Engineer: The target is a carrier domain-containing protein from Bacteroidota.

Target sequence: MKNQIIEQIRENLLEIIPELEGKIISNDEKLSDIGANSIDRAELIALTLEQLEKEIPRIELAGAQTINELAELIAEK

Starting minibinder: SMSLEEMLRDALSIFDGAHRALAREALRRVVRPLERVAGSLSPEELQRRFAEAEREEIERLREEDRAQQ

Analyst: All structures and binding effects here are computed by a model, not measured.

Engineer: What happens in the first round, with Q47Y, R55W and D65A in the binder's third helix?

Analyst: They are predicted to weaken binding greatly. Binder R55 lay against target A46, L47 and E50, forming a salt bridge with E50, while D65 hydrogen-bonded to target N37 and Q47 only grazed target E55. The variant has no reliable pose. Losing those polar partners may matter, but no single substitution can be blamed.

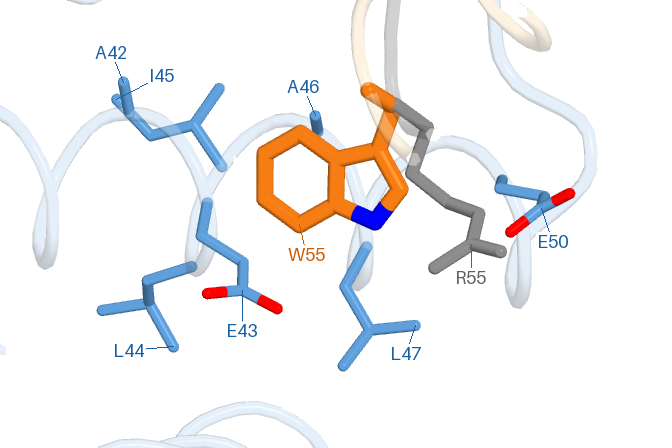
R55W is overlaid on the earlier pose near target A46, L47 and E50, with the old side chain gray, the new one orange and target residues blue. Only one of the repeated predictions is pictured each time, with dashes for its possible hydrogen bonds; the discussion ignores those that don't recur across predictions.

Engineer: What about Q47L, E59D and R62Q in the same helix?

Analyst: A large predicted loss. Binder R62 touched target I16, I39 and E43, bonding to the I16 backbone and pairing with E43's charge. The new pose is uncertain, but glutamine cannot keep that salt bridge, and D59 retains a negative charge where E59 already sat close to target E43.

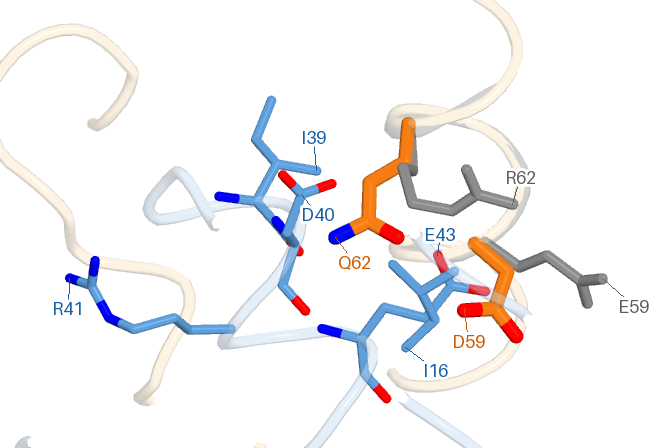
R62Q and E59D are overlaid on the earlier pose near target I16, I39 and E43.

Engineer: And F15M alone, in the loop after the binder's first helix?

Analyst: It is computed to be strongly unfavorable. F15 rested on target I39 and A42, and with methionine the binder cannot be placed confidently. A flexible chain probably covers that hydrophobic patch less well than the flat ring.

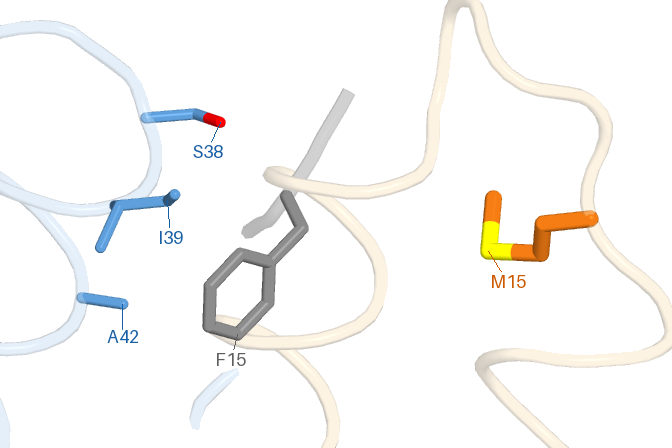
F15M is overlaid on the earlier pose beside target S38, I39 and A42.

Engineer: How do I14V, L61M and R62D fare?

Analyst: They are predicted to diminish binding sharply. Binder I14, in the first helix, nestled among target A42, I45, R58 and A62, and L61 met target I39. No dependable pose emerges. Reversing R62's charge beside target E43 is a plausible cause, though it isn't isolated.

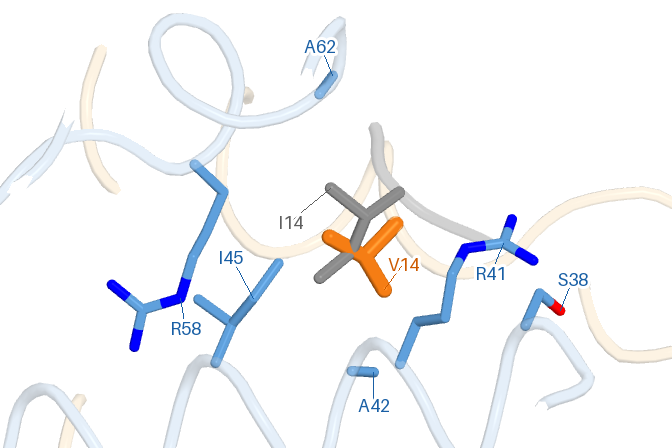
I14V is overlaid on the earlier pose among target A42, I45, R58 and A62.

Engineer: Suppose the binder takes I14L, F15S and E54V.

Analyst: The predicted loss is large, and the binding mode is unresolved. Serine removes F15's ring, leucine reshapes position 14, and valine ends the salt bridge from E54, in the third helix, to target R58. Any of these could contribute.

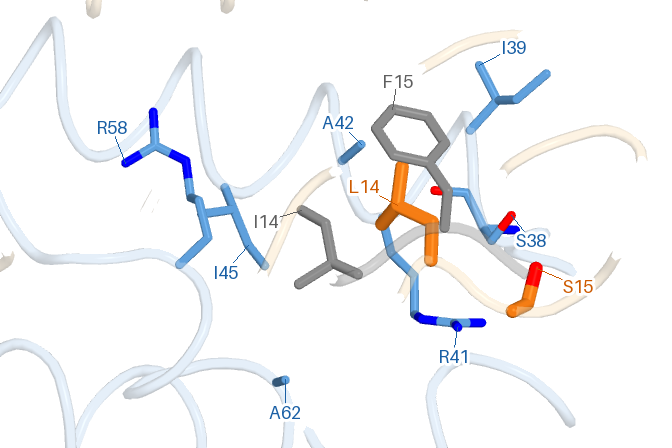
I14L and F15S are overlaid on the earlier pose near target I39, A42, I45 and R58.

Engineer: What does I14V do together with D65Y?

Analyst: The pair is predicted to strengthen binding, giving the best design so far. V14 keeps isoleucine's packing partners and adds a backbone hydrogen bond to target R41, perhaps because the smaller side chain lets the backbone settle closer. Y65 stays against target I39 but gives up the bond to target N37. Nearby, binder D16 trades a hydrogen bond to target S38 for packing. Neither substitution earns the credit alone, but valine is evidently tolerated at 14.

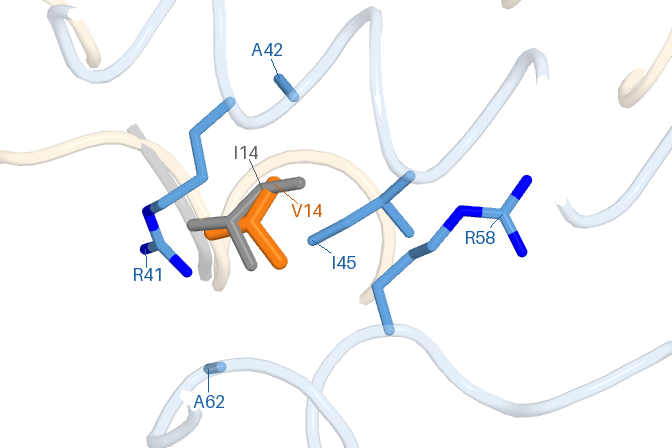
I14V is shown with target R41, A42, I45, R58 and A62.

Engineer: Keeping both, what if we then make R55K and Y65S?

Analyst: That is computed to be highly unfavorable. K55 preserves the salt bridge to target E50 but loses arginine's contact with target A46 and L47, and S65 hardly reaches target I39. Since the charge pair survives, lost packing at one or both sites is the likelier explanation.

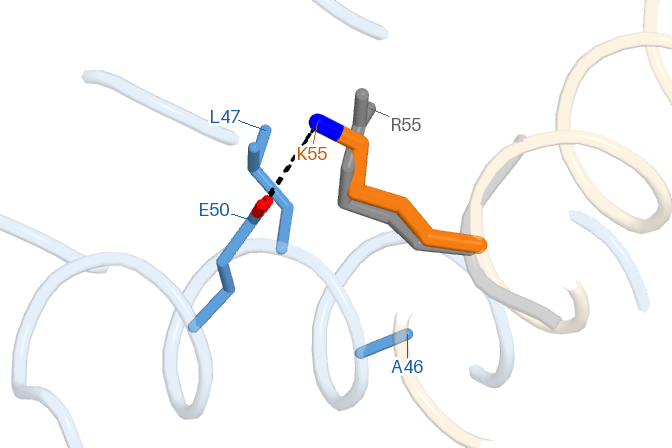
R55K is shown with target A46, L47 and E50.

Engineer: And the binder substitution E54R by itself?

Analyst: It is predicted to weaken binding severely. E54 paired with target R58, and arginine would put two positive charges together. Repulsion is a reasonable inference, although there is no trustworthy pose to show it.

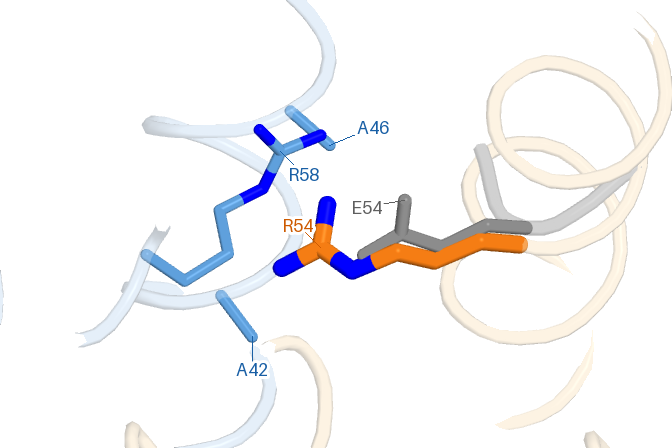
E54R is overlaid on the earlier pose near target A42, A46 and R58.

Engineer: What about H19Q, in the binder's second helix?

Analyst: A predicted gain, and it joins the best design so far. Like histidine, Q19 touches target N37 and I39 and hydrogen-bonds to target S38. It also bonds to the target backbone at S38 and I39, which suggests that the flexible amide reaches groups the rigid ring could not.

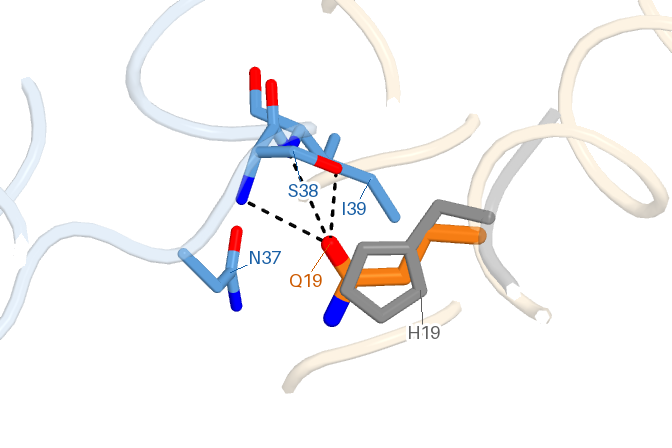
H19Q is shown with target N37, S38 and I39.

Engineer: On that design, how do S13T, P33R and E59R fare?

Analyst: They are predicted to boost binding, and all three carry forward. T13, in the first helix, keeps serine's contact with target I59 and the bond to its backbone. Position 33, in the second helix, makes no lasting target contact either way. R59 lies against target E43 as glutamate did, but without the like charge. That relief may explain the gain, though no salt bridge appears there and the substitution isn't isolated. Meanwhile, binder R62 loses its bond to the target I16 backbone.

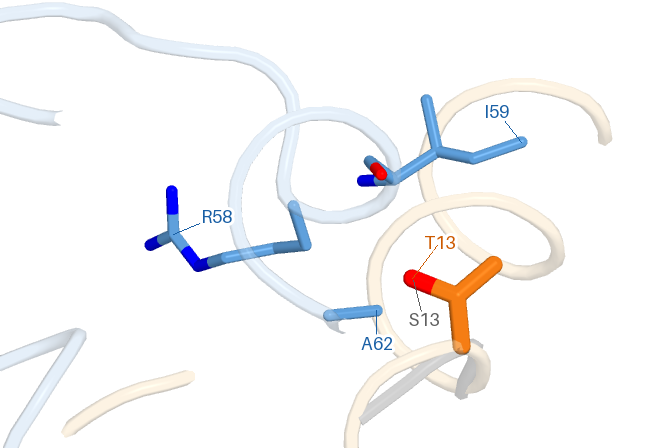
S13T is shown with target R58, I59 and A62.

Engineer: What does F15W do in the binder's loop?

Analyst: It brings a large predicted loss. W15 still covers target I39 and A42 and also reaches target S38. However, binder Q19 loses its contact with target N37 and a hydrogen bond to S38, and binder R59 leaves target E43. The bigger ring seems to disturb its neighbors.

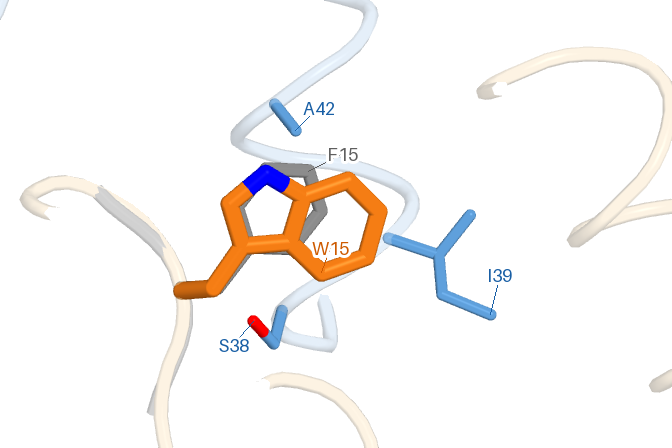
F15W is shown with target S38, I39 and A42.

Engineer: And V14E in the binder?

Analyst: Binding is predicted to diminish greatly. Valine sat among target A42, I45, R58 and A62, whereas glutamate yields no convincing pose. Burying a charge in that largely nonpolar site is probably costly, even with target arginines nearby.

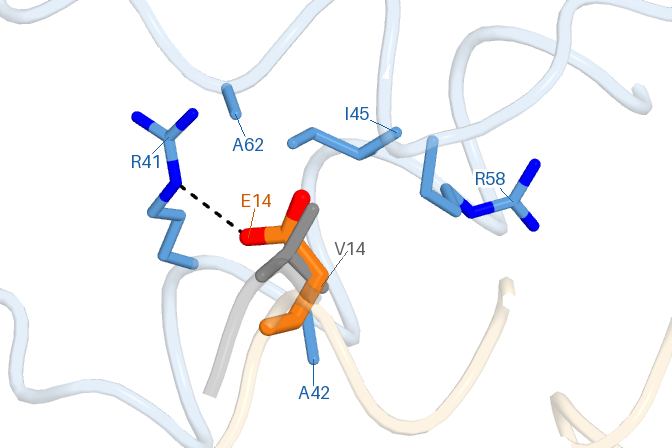
V14E is shown with target R41, A42, I45, R58 and A62.

Engineer: How does the binder respond to E54D?

Analyst: The substitution is computed to be very unfavorable. D54 still forms the salt bridge to target R58, and the only contact lost is between binder R59 and target E43. The shorter reach may strain the fit, but the contacts don't explain so large an effect.

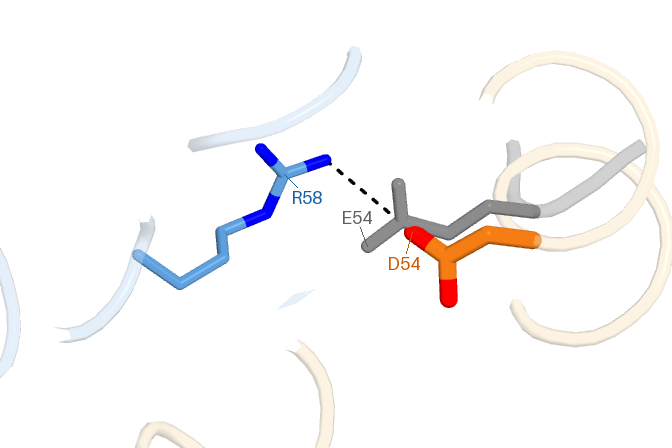
E54D is shown with target R58.

Engineer: And E54F at the same position?

Analyst: Another large predicted loss. F54 leans on target A46 and R58, and binder R62 regains its bond to the target I16 backbone, but the salt bridge to R58 is gone. Taken with arginine and aspartate, this suggests the site needs both glutamate's charge and its length.

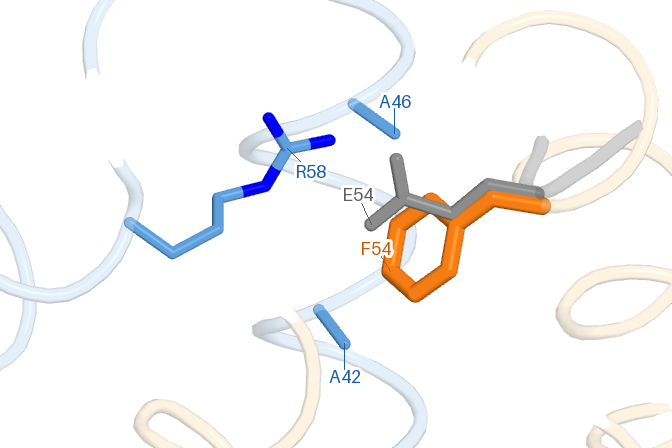
E54F is shown with target A42, A46 and R58.

Engineer: What about a round combining F15W with R62M?

Analyst: It is predicted to weaken binding substantially, with no reliable placement of the binder. Methionine cannot replace R62's salt bridge to target E43. But F15W alone already gives a large predicted loss, so methionine's share is unknown.

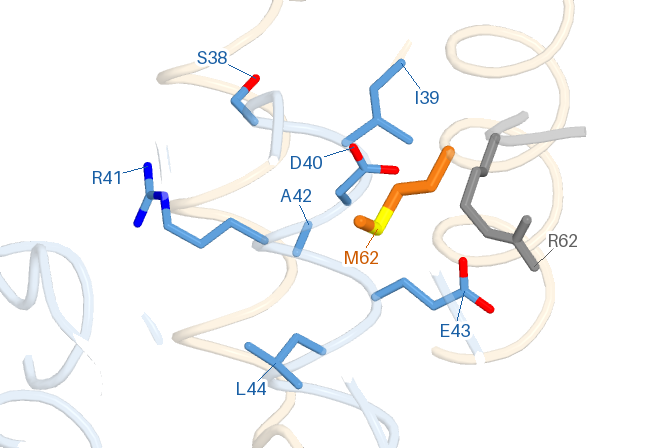
R62M is overlaid on the earlier pose near target I39, D40 and E43.

Engineer: How about T13E, R59W and R66K?

Analyst: A predicted loss, though a less severe one. E13 touches target R58 and I59 but lacks threonine's hydroxyl to donate a bond to the I59 backbone. W59 only brushes target E43, and K66 drops the salt bridge R66 made with target D40. Binder R62 picks up D40 and the target I16 backbone, apparently without making up the difference.

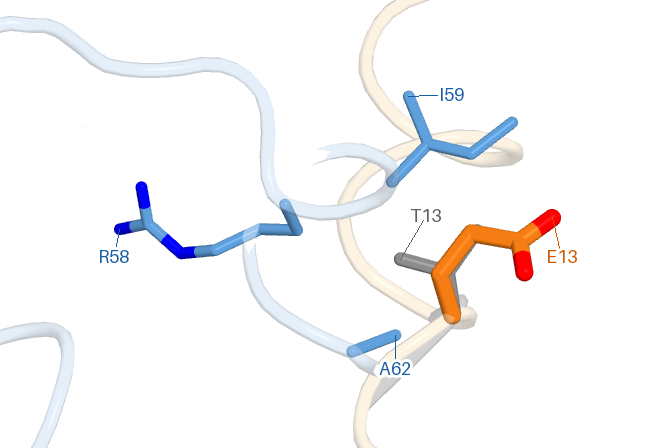
T13E is shown with target R58, I59 and A62.

Engineer: And D10E, in the binder's first helix?

Analyst: It is computed to be strongly unfavorable. E10 keeps aspartate's bonds to the target backbone at R58 and I59 and its contact with target P57, but no longer packs against R58. Binder R62 and R66 gain bonds to the target backbone at I16 and G35, respectively. The extra methylene may spoil a close fit, though the contacts explain the size of the loss poorly.

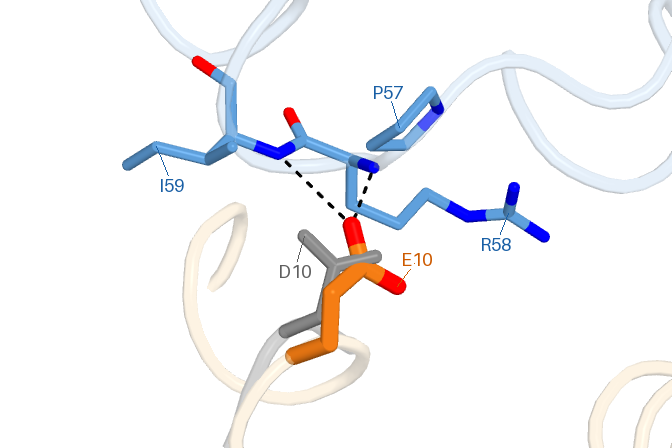
D10E is shown with target P57, R58 and I59.

Engineer: Which design comes out best overall?

Analyst: The one carrying S13T, I14V, H19Q, P33R, E59R and D65Y. It shows a large predicted gain over the start, and its interface is modelled with confidence.

Its sequence: SMSLEEMLRDALTVFDGAQRALAREALRRVVRRLERVAGSLSPEELQRRFAEAEREEIRRLREEYRAQQ

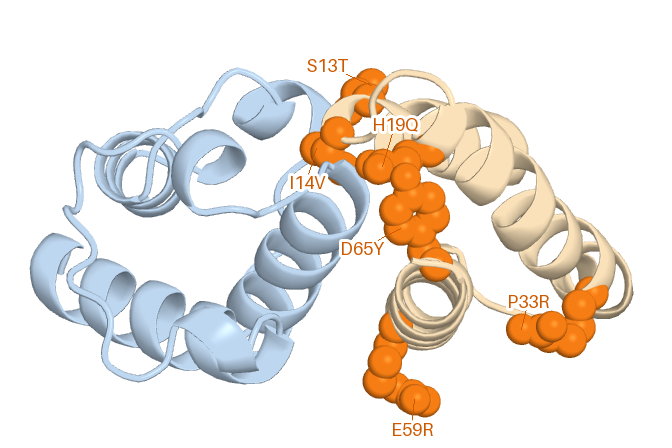
The final complex shows the target in pale blue and the binder in pale orange, with side chains that differ from the start as orange spheres.

Engineer: So what does this target want from a binder?

Analyst: The predictions favor a closely fitted hydrophobic center: a small branched residue at binder 14 against target A42, I45 and A62, and phenylalanine at 15 over target I39 and A42. Binder I58, L61 and Y65 extend that cover, though their separate contributions are unknown.

Around the center, they favor side chains that hydrogen-bond to the target backbone: aspartate at binder 10 for target R58 and I59, probably a hydroxyl at 13 for I59, and glutamine at 19 for target S38 and I39. Along the third helix, they favor complementary charges, with glutamate at 54 facing target R58 and arginines at 55, 59, 62 and 66 facing target E50, E43 and D40. The evidence for those arginines comes only from combined substitutions.

The predictions argue against an acid at binder 14, methionine or tryptophan at 15, and arginine or phenylalanine at 54. They also argue against treating the two acids as interchangeable: D10E and E54D each keep their charge and their polar partners, yet both bring large predicted losses.